The starting design is a 124-residue nanobody (VHH) against the ABM domain of polyketide synthase CurD from Streptomyces cyaneus, and it sits across a helical patch and the neighboring strand. All the structures and binding effects described here are computed, not measured.

Target sequence: SRMRVTLLVDPSRRRQQEFLDAYEQMRDRVASVPDLGDQLCQSLENPSQWLITSEWAAPPYLAWVNSEDHLETVKPLQSCVRDLRSMRYGIV

Starting nanobody: DVQLVESGGGLVQPGGSLRLSCAASGFTISDATTSWFRQAPGKEREFIGAINPGGTPTYYAVSEKGRFTISRDNSKNTLYLQMNSLRPEDTAVYYCAAMARPYGSSPSEWRLYWGQGTLVTVSS

A model of the two together, with the target as the first chain:
Amino acid sequence: SRMRVTLLVDPSRRRQQEFLDAYEQMRDRVASVPDLGDQLCQSLENPSQWLITSEWAAPPYLAWVNSEDHLETVKPLQSCVRDLRSMRYGIV
Amino acid sequence: DVQLVESGGGLVQPGGSLRLSCAASGFTISDATTSWFRQAPGKEREFIGAINPGGTPTYYAVSEKGRFTISRDNSKNTLYLQMNSLRPEDTAVYYCAAMARPYGSSPSEWRLYWGQGTLVTVSS
Repeated sequence: SRMRVTLLVDPSRRRQQEFLDAYEQMRDRVASVPDLGDQLCQSLENPSQWLITSEWAAPPYLAWVNSEDHLETVKPLQSCVRDLRSMRYGIV
Repeated sequence: DVQLVESGGGLVQPGGSLRLSCAASGFTISDATTSWFRQAPGKEREFIGAINPGGTPTYYAVSEKGRFTISRDNSKNTLYLQMNSLRPEDTAVYYCAAMARPYGSSPSEWRLYWGQGTLVTVSS
């Protein structure tokens, strides 16, 4: 089955470039995952707010969240944000 | 009502050891990616390491040489940081964090939560 995972990201003031760098590293780490589609979006009404939305097959997603590569992404991401939310939905 | 409460900080001599605890409530710790950070006076918050739900830890350069060990006790819903061979530069406020889904919340929403911190002072 397929999943939609959406992250709402609020980087700390002056640390937005660190967030963007962390996002690029995440993209590199998941580059080999088949049929992964993702988009980085910036809020039109509040440019300090960002959204990452991605579609995954469920087994690769579960493998990712339990991987060392995921923990390496946690390192820079959590250090540079004020708020982070993740929503996970099944695609019907 | 997610709550993360750090404890175990205090004054310790160089070369000493401390074990920090992070008691979690309002969510199941084994469902979350949980982390330790520290912040020294005048510095940015620094990542120490994290544990994924599957129990695999990863450490940052500050834990180089194996001085710091992260572990988790799921039956106590508690995250630990064992710090050995402490140095004055390890003086900081230590925070735990969790990407958690609160009990009773929408099952589709996870959020980053922080504890209040516990102070570790390493001084002779």

Numbering runs sequentially along each chain, with no antibody scheme. CDR3 lies along the strand, where binder S108, W110 and L112 form backbone-to-backbone hydrogen bonds with target R88, S86 and L84, respectively. Between them, binder E109 rests on target M87 and binder R111 forms a salt bridge with target D83. On the helical side, N52 of CDR2 fits among target residues V65 to L71. The framework contributes too: binder F47 covers target V74 and K75, binder F37 meets target Q78 and S79, and binder E44 pairs with target R15.

Mutations are always in the binder. Each variant is compared with the parent, meaning the best design up to that point.

N52G removes a CDR2 side chain that hydrogen bonds to target H70 and the backbone of V65 and S67, while lying against N66 and L71. Predicted binding is reduced. Glycine keeps no steady contact, and although binder Y59 picks up the target S67 backbone, binder S35 and L112 lose touch with target Q78. The likely cost is the missing amide, which can both donate and accept hydrogen bonds.

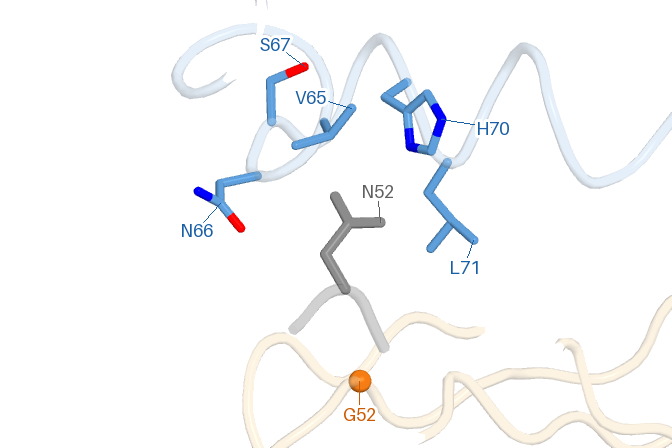
N52G beside target V65, N66, S67, H70 and L71, with the old side chain in gray, the new residue in orange and the target residues in blue. Throughout, dashed lines are the polar contacts of just the one model drawn; a bond that most other predictions lack is treated as absent in the text.

I51V+N52V+E109A+R111D changes two loops. In CDR2, I51 grazes target L71 and N52 holds its polar network; in CDR3, E109 touches target M87 and R111 pairs with target D83. The calculation strongly disfavors this variant and finds no reliable pose. Putting an aspartate near target D83 could be repulsive, but that cannot be separated from the other mutations.

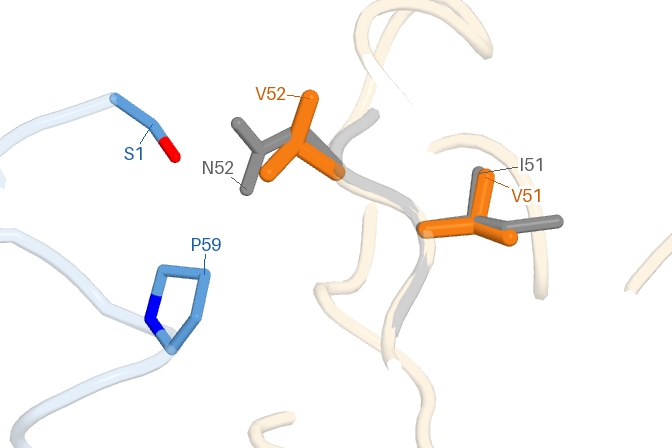
N52V and I51V with target S1 and P59, the parent overlaid on the variant's pose.

N52I swaps the amide that bonds to target V65, S67 and H70 for a hydrocarbon of similar size. This is expected to hurt badly, and the binder can no longer be placed with confidence. Isoleucine has no side-chain hydrogen bonds to offer, and its branching close to the backbone may add a steric problem that glycine avoids.

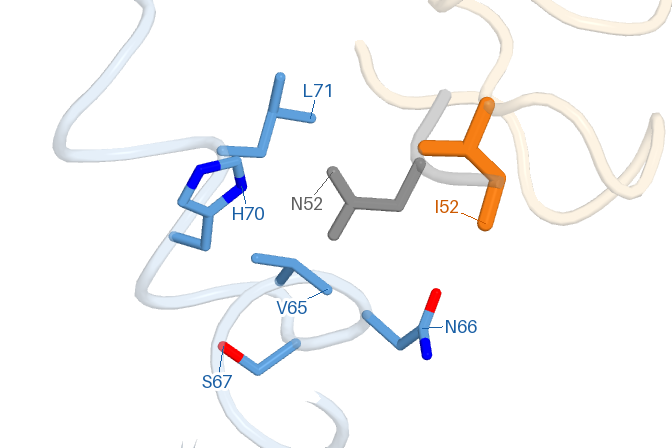
N52I among target V65, N66, S67, H70 and L71.

In P53E+T58V+M99Q+S108W, the old P53 brushes target V65 and N66, T58 rests on target L71, M99 lies over target L84 to S86, and S108 meets target R88 and Y89. Predicted binding is sharply reduced. With no dependable pose to inspect and both halves of the interface altered, the cause stays open.

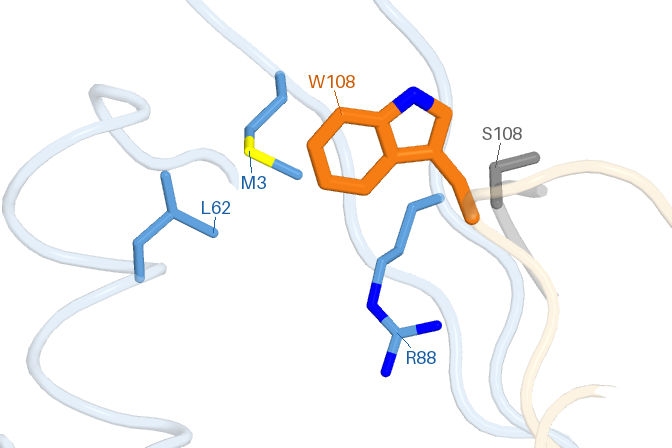
S108W with target M3, L62 and R88, the parent superimposed on the variant's pose.

T33L+I51F+S108Q+L112T combines two peripheral positions with two on the strand. T33 skims target H70, L71 and V74, and I51 skims L71, while S108 pairs with target R88 and L112 sits against target Q78 and L84. The set is predicted to diminish binding greatly, and no convincing complex emerges. Threonine may cover less of the target than leucine does, though no variant tests that alone.

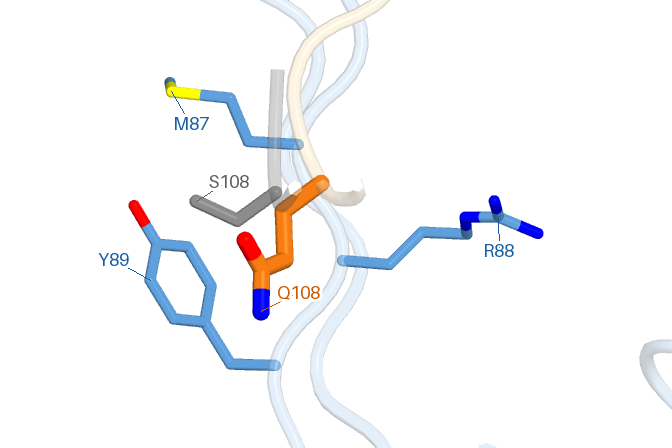
S108Q next to target M87, R88 and Y89.

T33S+N52Q+W110D+R111E alters the light helix contact of T33, the hydrogen bonds of N52, the packing of W110 on target S86 and R88, and the salt bridge from R111 to target D83. It is heavily disfavored by the calculation, with no trustworthy pose. Losing an aromatic ring and reversing the charge that faces target D83 are both plausible contributors.

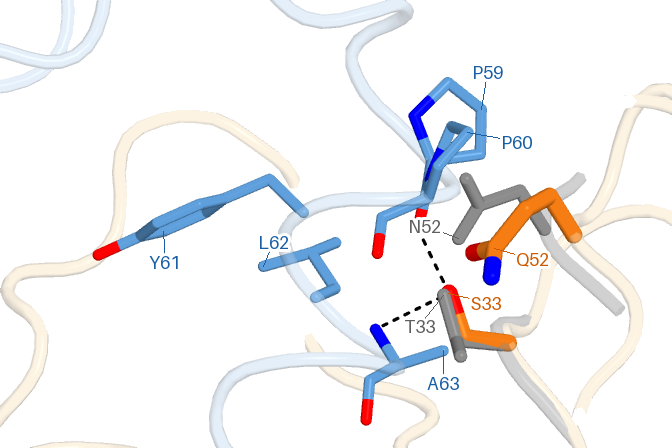
N52Q and T33S with target P59 through A63, the parent laid over the variant's pose.

W110Y changes the aromatic residue that pairs with the target S86 backbone and leans on S86 and R88. Predicted binding is improved, so this becomes the parent. Tyrosine keeps the backbone pairing and the packing against target R88, gives up the packing on S86, and adds a hydrogen bond to R88. A ring with a hydroxyl probably suits arginine, which has both a surface to lie against and a polar tip.

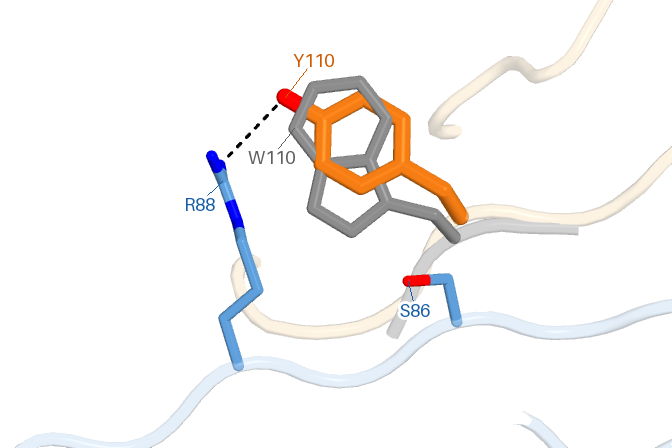
W110Y with target S86 and R88.

N52R is made on the W110Y parent, where N52 bonds to the backbone of target V65 and N66 and touches N66 and L71. The mutation is expected to hurt. Arginine still reaches the target backbone, at V65 and S67, but loses L71. Elsewhere, binder Y110 no longer packs against target R88, and binder S35 loses target Q78. The longer side chain may preserve local hydrogen bonding at the expense of the overall fit.

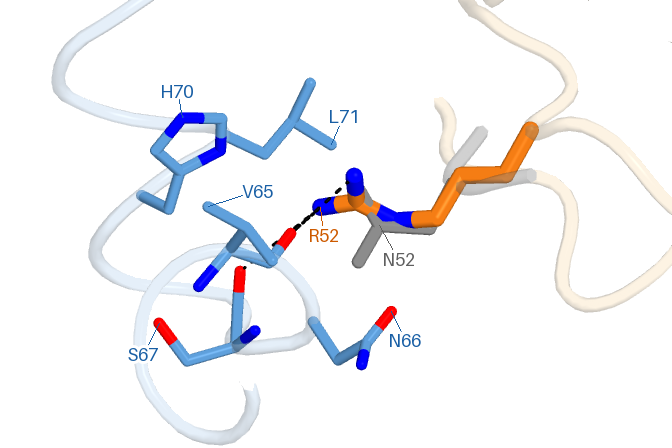
N52R near target V65, N66, S67, H70 and L71.

N52I+M99D+S108W+L112I replaces that same asparagine along with three strand contacts: M99 on target L84, S108 on target R88, and L112 on target Q78 and L84. Predicted binding is greatly reduced, and the pose is uncertain. N52I did as much by itself in the starting design, so little can be concluded about its companions.

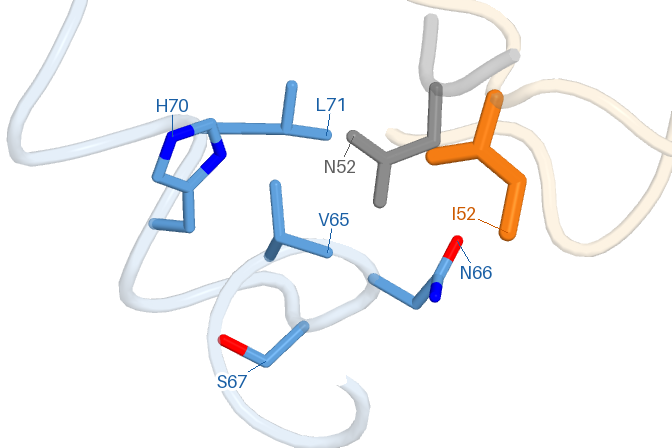
N52I from this combination, with target V65, N66, S67, H70 and L71.

S108Q lengthens a residue whose contact in the parent is a backbone pairing with target R88. Predicted binding is essentially unchanged, and the parent stays. Glutamine retains the pairing and adds packing against R88, but binder N52 loses contacts with target V65 and N66, and binder E109 loses a salt bridge it makes to target R85 in the parent. The gains and losses may cancel.

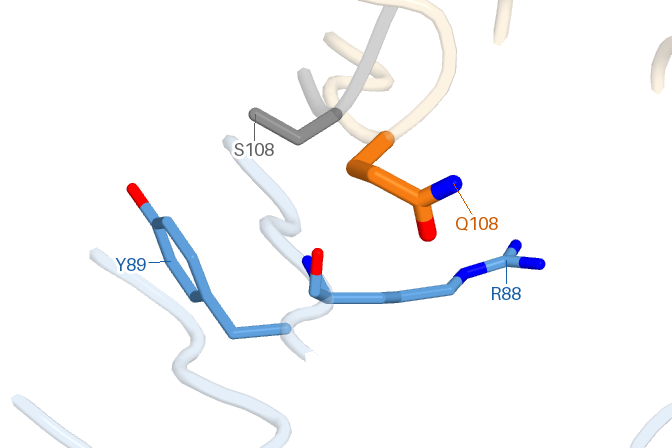
S108Q beside target R88 and Y89.

S108D puts an acid at the same position, again opposite the backbone of target R88. This is predicted to boost binding, and it joins W110Y in the parent. Aspartate keeps the pairing and packs against R88, as glutamine does, so its negative charge near the arginine is a reasonable guess at the difference. No salt bridge appears in the model, however, and binder R101 now brings a like charge close to target R88.

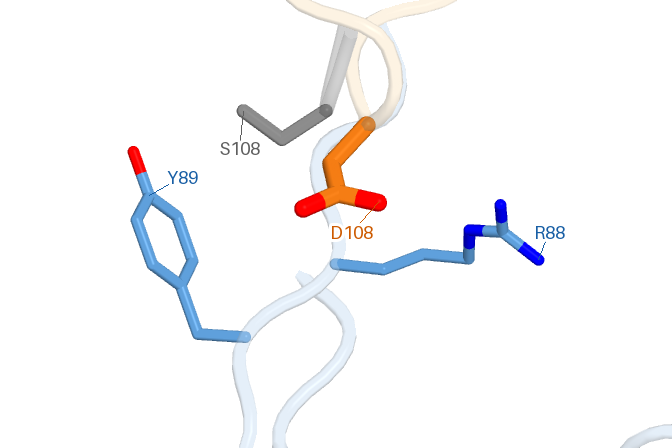
S108D beside target R88 and Y89.

S35Y enlarges a small CDR1 residue that hydrogen bonds to target Q78. The calculation disfavors it by a wide margin. Tyrosine both bonds to and packs against Q78, but the whole binder shifts. Binder Y60 gains a hydrogen bond to target E72, among other new contacts, while binder N52 lets go of target N66. The ring probably needs more room than the original pose allows, a reminder that extra local contact can come with a poorer interface overall.

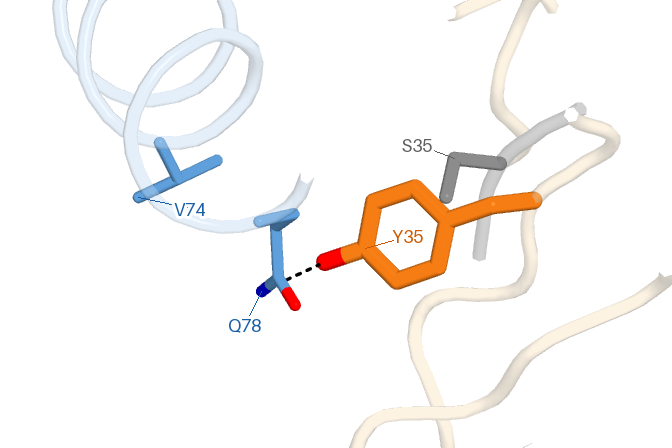
S35Y with target V74 and Q78.

T33I+P53Q+P57A+D108S changes three helix-facing residues and restores serine at 108. In the parent, T33 rests on target H70, P53 brushes target V65 and N66, P57 lies against target S67 and E68, and D108 pairs with and packs against target R88. The combination is favored by the calculation and becomes the parent.

I33 and Q53 touch the target only lightly, A57 keeps target E68, and S108 adds a further hydrogen bond to the target R88 backbone. Binder A50 gains target L71, while binder S35 and N52 lose target Q78 and N66, respectively. Removing two prolines might let CDR2 settle differently, but the contacts do not clearly explain the gain and no single mutation can take credit. In particular, this does not show that serine beats aspartate at 108.

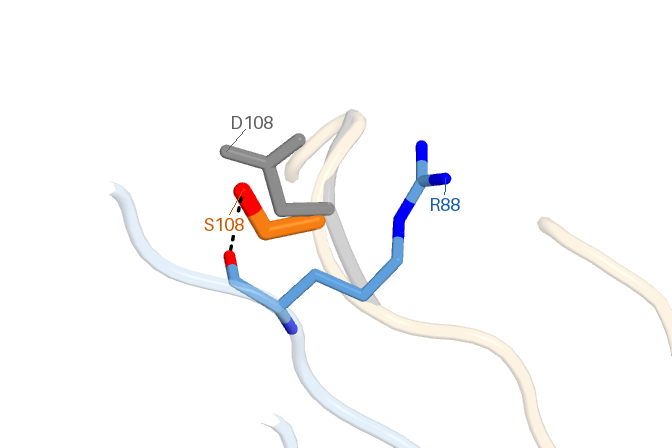
D108S against target R88.

In I51L+Q53H+E109Q+L112Y, I51 and Q53 start out in glancing contact with the target helix. E109 pairs with target R85 and rests on M87, and L112 fits against target Q78 and L84. The variant is expected to hurt severely and yields no reliable pose. Neutralizing E109 or crowding the L112 site could each contribute.

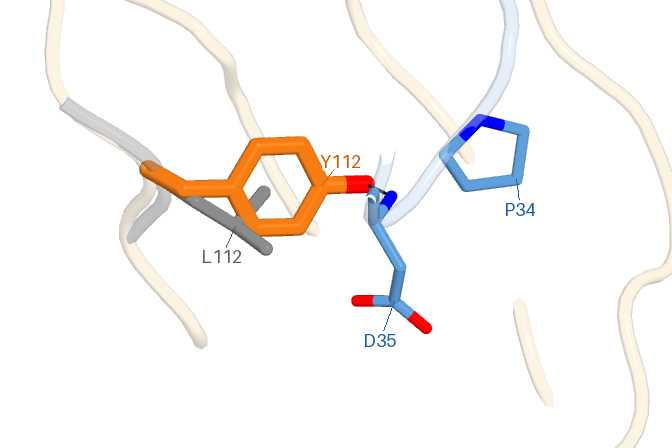
L112Y with target P34 and D35, the parent overlaid on the variant's pose.

E109D keeps the charge but shortens the side chain that pairs with target R85 and lies on M87. Predicted binding is sharply reduced. Aspartate retains the salt bridge and loses the M87 contact. Binder F47 and N52 also come off target V74 and L71, respectively, despite some new contacts elsewhere. Glutamate's extra methylene probably lets it reach the arginine while covering the methionine, so charge alone seems insufficient.

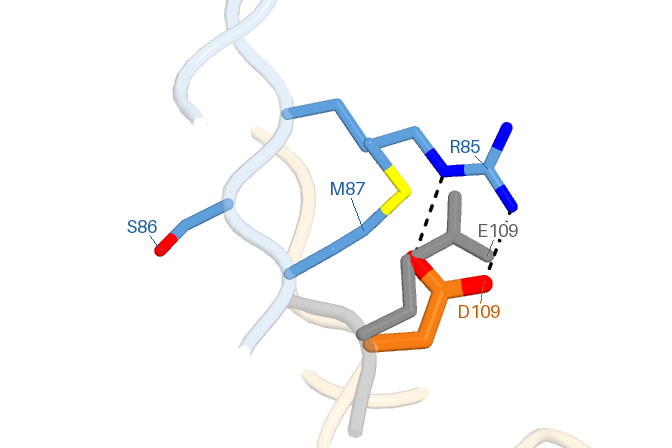
E109D alongside target R85, S86 and M87.

A50W+A57R+S108Q+Y110L replaces A50, which sits on target L71 and V74, A57, which touches target E68, and S108 and Y110, which pair with the backbone of target R88 and S86. It is predicted to diminish binding drastically, leaving no well-defined complex. Tryptophan may not fit where alanine already meets the helix, and position 110 loses its ring. S108Q was neutral in an earlier parent, which makes it a less likely cause.

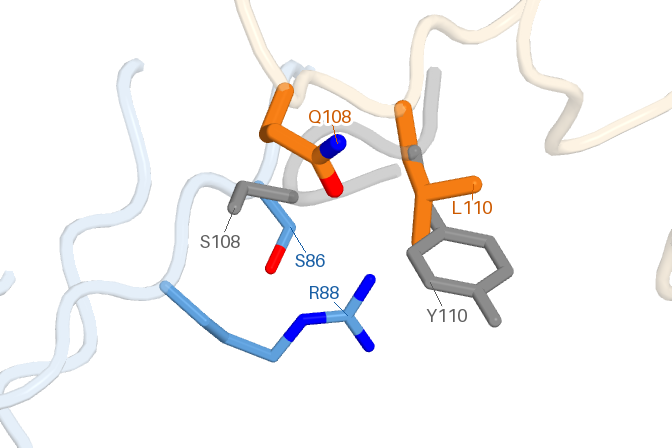
Y110L and S108Q with target S86 and R88.

The best design overall is the starting nanobody with T33I+P53Q+P57A+W110Y, position 108 having returned to serine. Its predicted binding is much improved over the start, and its interface is modelled with confidence.

Final nanobody: DVQLVESGGGLVQPGGSLRLSCAASGFTISDAITSWFRQAPGKEREFIGAINQGGTATYYAVSEKGRFTISRDNSKNTLYLQMNSLRPEDTAVYYCAAMARPYGSSPSEYRLYWGQGTLVTVSS

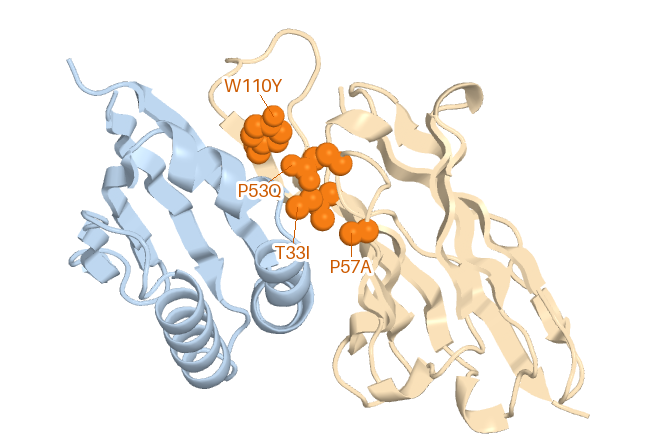
The final complex, with the target in pale blue, the binder in pale orange and the side chains that differ from the start as orange spheres.

For this target, the predictions favor a CDR3 that pairs with the strand backbone, using binder positions 108, 110 and 112 against target R88, S86 and L84. Tyrosine is preferred to tryptophan at 110, and glutamate is strongly preferred to aspartate at 109, where it spans target R85 and M87. Position 108 is more permissive, accepting serine or glutamine and favoring aspartate as a single mutation. Binder R111 supplies a positive partner for target D83, while binder M99 and L112 give nonpolar cover around target L84. These three look worth keeping, although they were only changed in combinations.

On the helical side, the favored design covers target L71, V74, K75 and Q78 with binder aromatics F37, F47 and Y59 and the small A50, and binder E44 pairs with target R15 nearby. Asparagine at 52 is preferred to glycine, isoleucine or arginine, even though only its packing on target L71 persists in the final model. The predictions argue against replacing that asparagine, putting a bulky ring at 35 or shortening the acid at 109, and they suggest caution about changing several strand contacts at once.